# Tuning a minibinder against a bacterial AP2 domain protein

The target, an AP2 domain-containing protein from Pseudomonadota: MQYREHIIYTGEKFYVPENIQRIDIDYPKSTHGWQVRYAGKTKFFSDHNSERIGAEQALQQAIVHLTKMIDKYRAPTSLRRQTSPRKKTDLPLGISGPLMRVNKGRNTVEYNYSISIPRFGLKPTTKRVYIGTDKTFSPAKCRAALKRAKEIRKEAEKAYILAATEARRADNELLLEMSHWTEADIASHQSH

The starting binder, 64 residues long: MSALQELAAEVFTFLDELERRRRRGRRRFSPRFYAKVRRYFRRLRRGEITLEEFIRAIEEAAAE

Predicted complex (target, then binder):
């Protein structure tokens, strides 16, 4: 989980985890606080709510909310890129082809779909789904091979999202441990 | 609370640096590694180890 330094409009410095952003707007309505964004959902934690808690306490509330969101939802990933609405391809994301390969030993051309296999924590790999040769290729074989390619891609995406979610929740367990620290805990650690 | 935020930033920055140094395009360690990180972090919280002792132990675990 990445932390970053952020200086708010007052000049105060904070260390802010991923998925939390600072809002500092003076006009037309003064708005100062922390926004949590996770799994396509947002929630705002104002510095100046009815309890007058300030920027530090608002950040702590935002962090607590983020921990709940990480436990509740699947991890967001860059895995699901959308193609341009104006560019329609015949092929789903992560599937390309038909690709040709010359089989010199048989004097034929082989056609395959290529599937990009995302792997969490590893480089992507490639699988191929055979369609036919230049002599056996048909629309029916193309449709059947595409269906199998879609199934392979779907299973890989499920595995990727599961692994990403487990990883994010592991980070969340550490973040939760830190939220239970008190001033006494910090002083004891510093005095050693 | 700002002392806690600074410590959190140091720990997570350290873990991110370890992950960035992994070869062969891997981003993450095993679940067993992260369970060890949490155990040592609880010891750090309780004052049983220093931050330097935490970093050293986790670097050793990452090299295994």
């Amino acid at each position: 989980m990445q932390y970053r330094e952020h200086i708010i409009y007052t000049g105060e410095k904070f260390y802010v985890p991923e998925n939390i952003q600072r809002i500092d707007i003076d006009y037309p309505k003064s708005t100062h606080g922390w926004q949590v964004r996770y799994a396509g959902k947002t929630k705002f934690f104002s510095d100046h709510n009815s309890e007058r808690i300030g920027a530090e306490q608002a950040l702590q509330q935002a962090i607590v909310h983020l921990t709940k969101m990480i436990d509740k939802y699947r991890a967001p990933t860059s895995l699901r890129r959308q193609t341009s609405p104006r560019k329609k391809t015949d092929l789903p994301l992560g599937i390309s082809g038909p690709l040709m390969r010359v089989n010199k030993g048989r004097n034929t051309v082989e056609y395959n779909y290529s599937i990009s296999i995302p792997r969490f924590g590893l480089k992507p790999t490639t699988k191929r789904v055979y369609i036919g040769t230049d002599k056996t290729f048909s629309p029916a074989k193309c449709r059947a091979a595409l269906k199998r390619a879609k199934e392979i891609r779907k299973e890989a995406e499920k595995a990727y999202i599961l692994a990403a979610t487990e990883a994010r929740r592991a980070d969340n367990e550490l973040l939760l441990e830190m939220s239970h620290w008190t001033e006494a805990d910090i002083a004891s650690h510093q005095s050693h | 609370m700002s002392a806690l935020q600074e410590l959190a930033a140091e720990v997570f920055t350290f873990l991110d640096e370890l992950e960035r140094r992994r070869r062969r395009g891997r981003r993450r360690f095993s679940p067993r590694f992260y369970a060890k990180v949490r155990r040592y972090f609880r010891r750090l919280r309780r004052g049983e180890i220093t931050l330097e002792e935490f970093i050293r132990a986790i670097e050793e675990a990452a090299a295994e």

The site centred on a target helix bearing hydrophobic Leu174, Leu175 and Met178 among acidic Asp171, Glu173 and Glu177. Trp181 and Asp185 lay beyond it, with the target's N-terminal residues and Phe120 loop nearby. The binder approached with two helices and an arginine-rich connecting loop. All structures and outcomes here were computed, and none was measured.

## Trial 1: Positions 28 and 42

With arginine 28 to aspartate and arginine 42 to glutamate, predicted binding was weaker than for the starting design. Binder Arg28 and Arg42 had formed salt bridges with target Asp171 and Glu177, respectively. The variant had no reliable pose, plausibly because acids now faced acids.

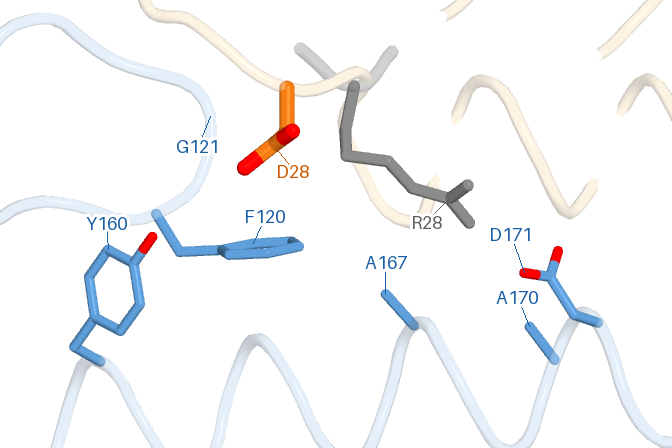
Arginine 28 to aspartate near target Phe120, Ala167 and Asp171, with the old side chain gray, the new one orange and target residues blue. Dashes in these pictures mark polar contacts in a single prediction; a bond that most other predictions lack is treated as absent in the text.

## Trial 2: Positions 38 and 49

Carrying arginine 38 to glutamate and isoleucine 49 to threonine, the binder was predicted to bind worse. Arg38 had paired with target Glu173, while Ile49 only grazed target His189. No dependable placement emerged, with charge reversal the likelier culprit.

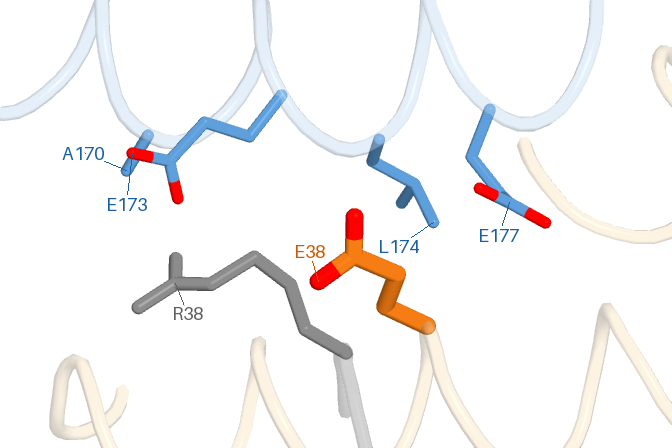
Arginine 38 to glutamate beside target Glu173, Leu174 and Glu177.

## Trial 3: Positions 1, 6 and 12

Methionine 1 to serine, glutamate 6 to valine and phenylalanine 12 to methionine were together a predicted setback. Binder Met1 and Glu6 had touched target Glu56 and Tyr15, and Phe12 had nestled among target Met1, Tyr3, Leu174, Leu175 and Met178. A flexible methionine may fill that hollow less well than a ring, but the variant's pose was too uncertain to tell.

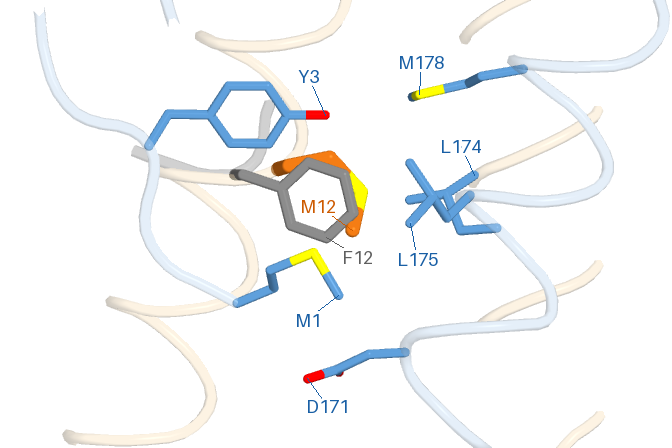
Phenylalanine 12 to methionine among target Tyr3, Leu174, Leu175 and Met178.

## Trial 4: Positions 4, 28 and 42

For leucine 4 to phenylalanine, arginine 28 to aspartate and arginine 42 to lysine, computed affinity decreased. Binder Leu4 had rested against target Trp181, and no convincing pose showed whether a ring fitted there. Lysine preserved the charge at 42, so suspicion again fell on an acid facing target Asp171.

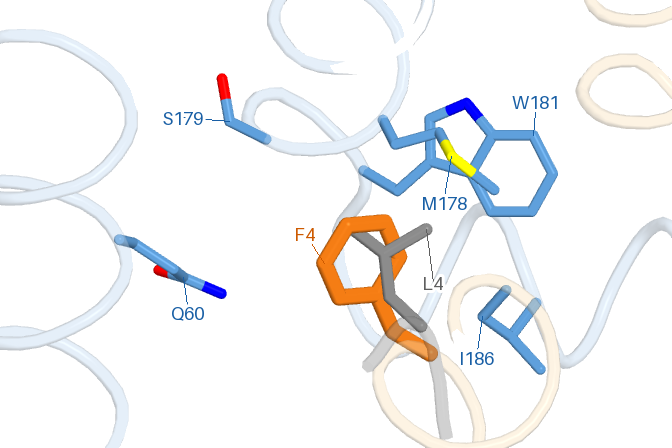
Leucine 4 to phenylalanine near target Met178, Trp181 and Ile186.

## Trial 5: Positions 41 and 47

Predicted binding with phenylalanine 41 to lysine and glycine 47 to alanine was far weaker. Binder Phe41 had lain against target Leu174, Glu177, Met178 and Trp181, whereas Gly47 was peripheral. The variant could not be placed with confidence, perhaps because burying a charge in this largely oily patch is costly.

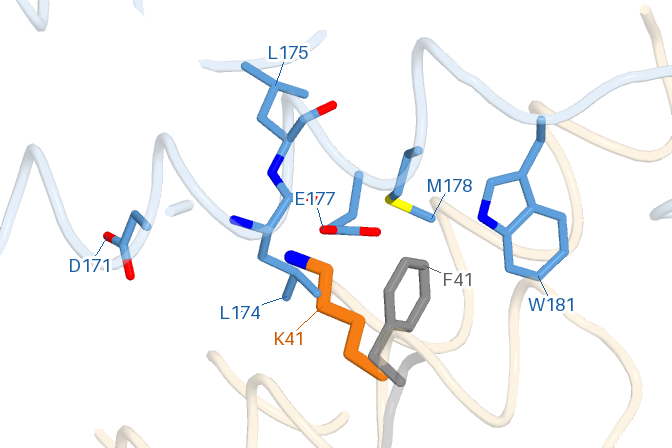
Phenylalanine 41 to lysine, laid onto the earlier pose, beside target Leu174, Met178 and Trp181.

## Trial 6: Positions 5, 7 and 12

With glutamine 5 to valine, leucine 7 to methionine and phenylalanine 12 to leucine, the binder was expected to bind far worse. Gln5 had made only glancing contacts, but Leu7 had leaned on target Trp181 and Phe12 had filled the hollow by target Tyr3. The pose became unreliable, possibly because both hydrophobic contacts changed shape.

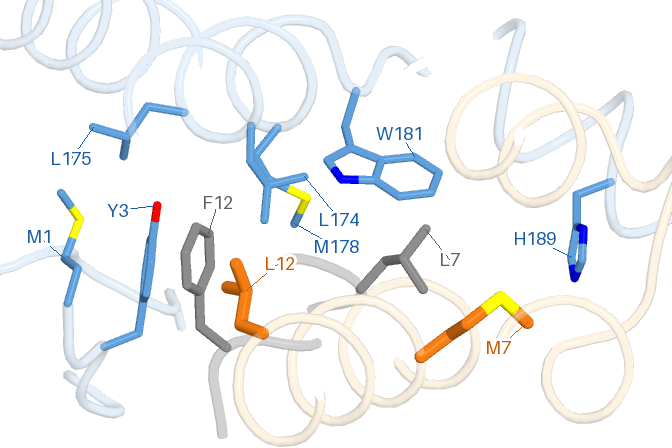
Phenylalanine 12 to leucine and leucine 7 to methionine, with target Tyr3, Met178 and Trp181.

## Trial 7: Positions 15, 28 and 44

Leucine 15 to phenylalanine, arginine 28 to glutamate and leucine 44 to phenylalanine amounted to a large predicted setback. Binder Leu15 had brushed target Leu174, and Leu44 had met target His189. No trustworthy pose remained. Crowding by the new rings, repulsion from target Asp171, or both could have been responsible.

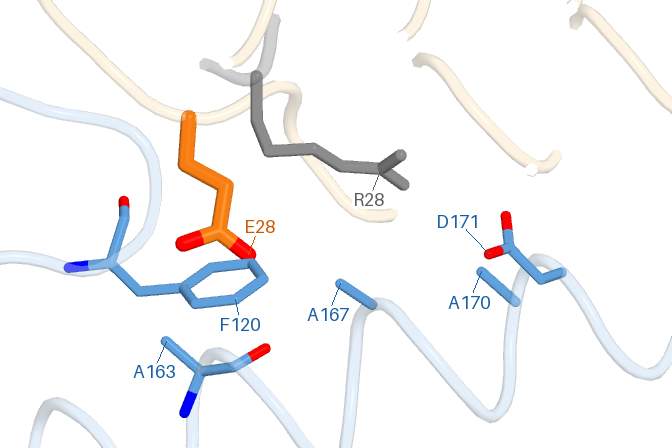
Arginine 28 to glutamate near target Phe120, Ala167 and Asp171.

## Trial 8: Position 19

For glutamate 19 to threonine, modelled affinity roughly matched the starting design, which remained the current lead. Neither side chain touched the target steadily. Elsewhere, binder Tyr34 reached target Ala170, and Arg28 lost its bonds to target Ala167 and Asp171, suggesting that this salt bridge was not essential.

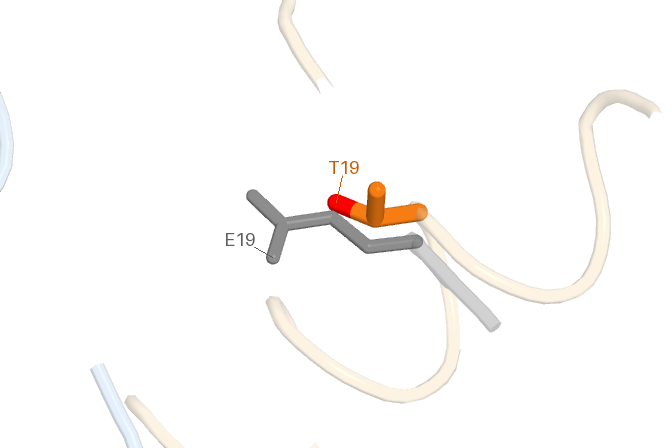
Glutamate 19 to threonine, with no target residue close enough to draw.

## Trial 9: Position 41

Predicted binding with phenylalanine 41 to leucine was far stronger, making this the current lead. Leucine kept the ring's partners, target Leu174, Glu177, Met178 and Trp181. Binder Leu7 gained contact with Met178 and Tyr34 with Ala170 and Leu174, although the Phe12 contact with Met178 and the Arg45 salt bridge to Glu177 were among the losses. The smaller, still hydrophobic side chain probably let the helices seat more comfortably.

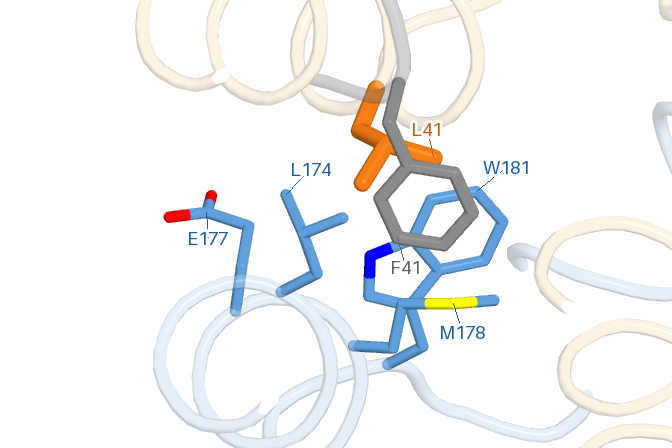
Phenylalanine 41 to leucine against target Leu174, Glu177, Met178 and Trp181.

## Trial 10: Positions 8 and 26

Carrying alanine 8 to leucine and arginine 26 to glycine, the binder was predicted to bind worse than the current lead. Position 8 traded target Tyr3 for Leu175 while keeping Met178, and position 26 stayed marginal. Binder Asp16 lost its hydrogen bond to target Met1, and Glu19 came near the like-charged target Asp171. Those changes, or a floppier loop, may have outweighed the new packing.

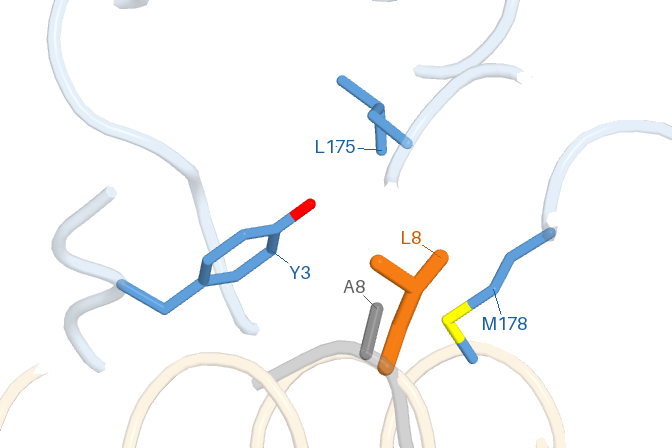
Alanine 8 to leucine near target Tyr3, Leu175 and Met178.

## Trial 11: Position 13

Threonine 13 to glutamate was a large predicted setback. Binder Thr13 had no steady target contact and the variant had no credible pose, so the contacts did not explain the result.

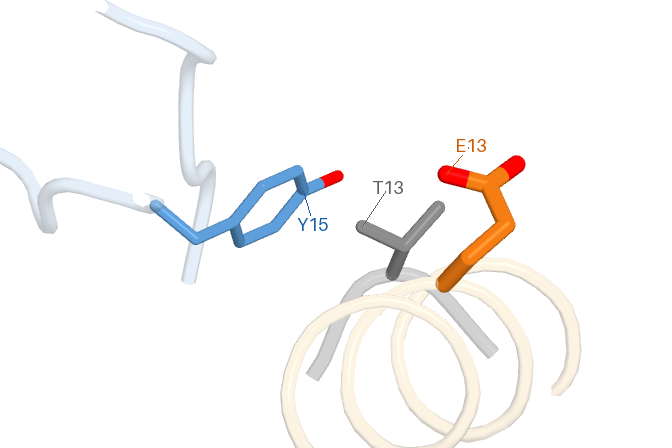
Threonine 13 to glutamate near target Tyr15.

## Trial 12: Positions 11, 16 and 31

For valine 11 to isoleucine, aspartate 16 to asparagine and proline 31 to alanine, computed affinity increased, and all three were carried forward. Ile11 still touched target Met178, Asn16 kept the hydrogen bond to the backbone of target Met1, and position 31 remained out of steady contact. Binder Leu4 gained Met178, while Leu41 lost Met178 and Trp181. Extra hydrophobic bulk, less negative charge or a changed helix start could each have helped.

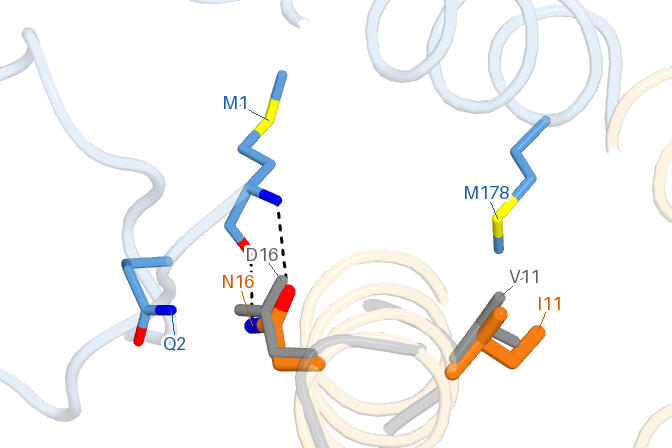
Aspartate 16 to asparagine and valine 11 to isoleucine, with target Met1, Gln2 and Met178.

## Trial 13: Positions 12, 34 and 41

Predicted binding with phenylalanine 12 to leucine, tyrosine 34 to histidine and leucine 41 to arginine was far weaker. All three original binder residues had pressed on target Leu174. No firm pose was found, consistent with stripping that leucine of its hydrophobic cover.

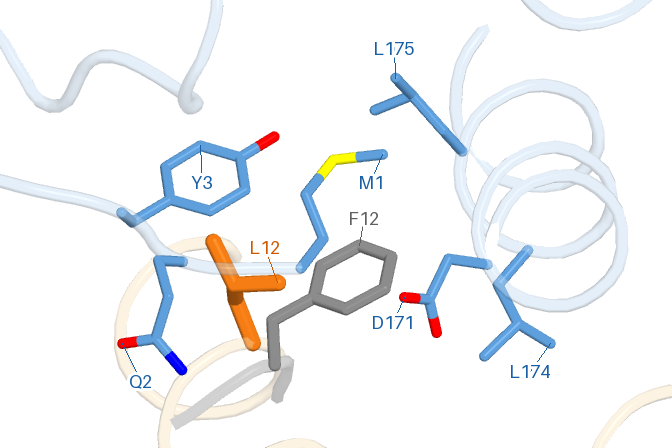
Phenylalanine 12 to leucine, laid onto the earlier pose, near target Tyr3, Leu174 and Leu175.

## Trial 14: Positions 2, 42 and 45

With serine 2 to tyrosine, arginine 42 to asparagine and arginine 45 to serine, the binder was expected to bind far worse. Position 2 lost its backbone hydrogen bond to target Glu56, and Asn42 only skimmed target Glu177, where arginine had made a salt bridge. Ser45 retained target Trp181 but gave up the Asp185 salt bridge and the bond to the His180 backbone. Short, neutral side chains seemed poorly suited to this acidic rim.

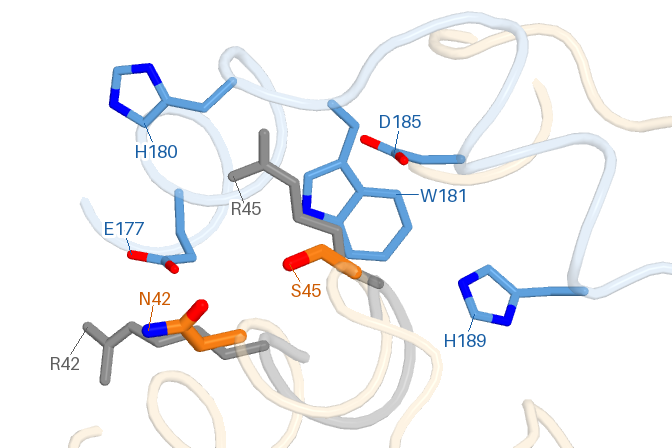
Arginine 45 to serine and arginine 42 to asparagine, with target Glu177, His180, Trp181 and Asp185.

## Trial 15: Positions 5 and 8

Glutamine 5 to glutamate with alanine 8 to leucine was a predicted improvement and became the current lead. The pose shifted. Leu8 lay against target Met178 and Trp181, where alanine had touched Tyr3 and Met178, and Glu5 merely brushed target Glu183. Binder Ser2 and Leu4 also engaged Glu183, while Glu6 left target Tyr15. Leu8 had been part of a weaker prediction in trial 10, so its value apparently depended on the accompanying substitutions.

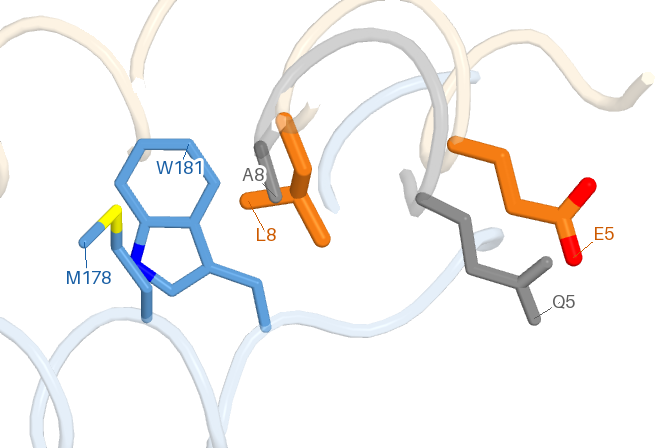
Alanine 8 to leucine and glutamine 5 to glutamate near target Met178 and Trp181, with the old binder laid onto the new pose.

## Trial 16: Position 19

For glutamate 19 to leucine, modelled affinity fell sharply. In the current lead, binder Glu19 hydrogen-bonded to the backbone of target Met1 and lay against Met1 and Gln2. Leucine's side chain could not make that bond and scarcely reached the target. Binder Arg23 also lost its salt bridge to target Glu18, although Arg22 gained one to Asp171. Position 19 had tolerated threonine in trial 8, probably because it was not yet in the interface.

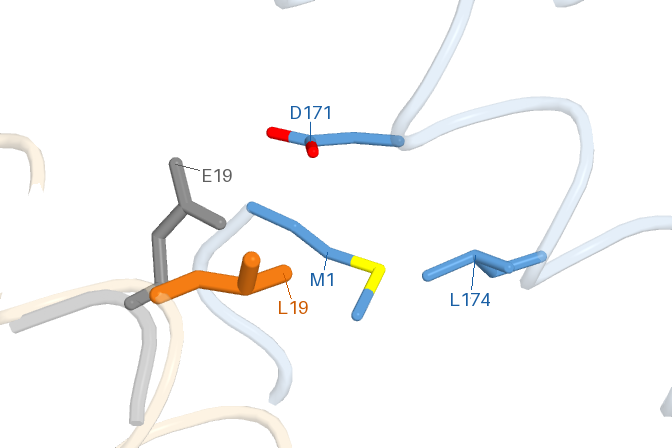
Glutamate 19 to leucine near target Met1, Asp171 and Leu174, with the old binder laid onto the new pose.

## Trial 17: Positions 41 and 46

Predicted binding with leucine 41 to glutamine and arginine 46 to glutamate was far weaker. Binder Leu41 had sat against target Leu174, Met178 and Trp181, while Arg46 hardly reached His189. The pose was uncertain, but a polar amide in that patch and another acid near an acidic surface were both plausible liabilities.

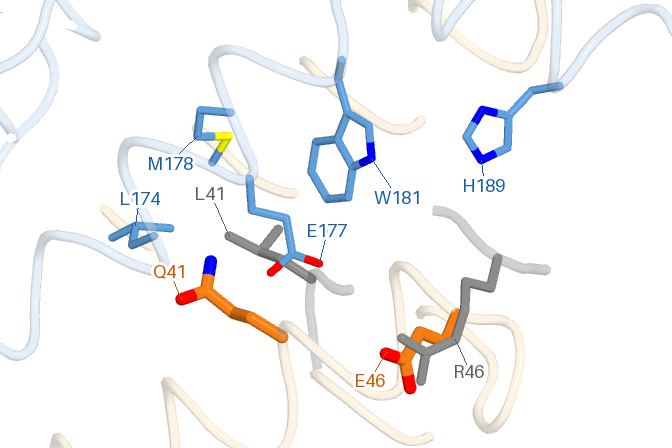
Leucine 41 to glutamine and arginine 46 to glutamate, with target Leu174, Met178, Trp181 and His189.

## What this target wants

The best design came from trial 15, with a confidently modelled interface and far stronger predicted binding than the start. It carried Glu5, Leu8, Ile11, Asn16, Ala31 and Leu41.

Its sequence: MSALEELLAEIFTFLNELERRRRRGRRRFSARFYAKVRRYLRRLRRGEITLEEFIRAIEEAAAE

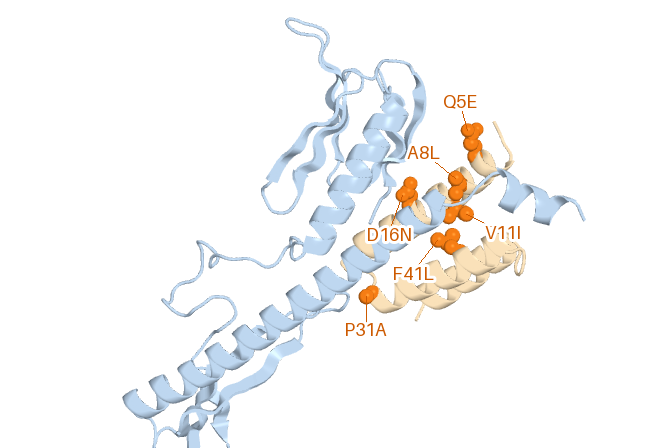
The final complex, with the target pale blue, the binder pale orange and side chains that differ from the start as orange spheres.

The predictions favored a hydrophobic core over target Leu174, Leu175, Met178 and Trp181, built from binder Leu4, Leu7, Leu8, Ile11, Phe12, Tyr34 and Leu41. The clearest gain was leucine over phenylalanine at 41. Every variant that replaced Phe12, or made position 41 polar or charged, fared worse, though always alongside other substitutions.

Around that core, the predictions favored keeping binder Arg42 and Arg45 opposite target Glu177 and Asp185, and hydrogen-bonding Asn16 and Glu19 against the target's N-terminal backbone. They argued against acids at binder positions 13, 28, 38 and 42, and against leucine at 19 once that position had joined the interface.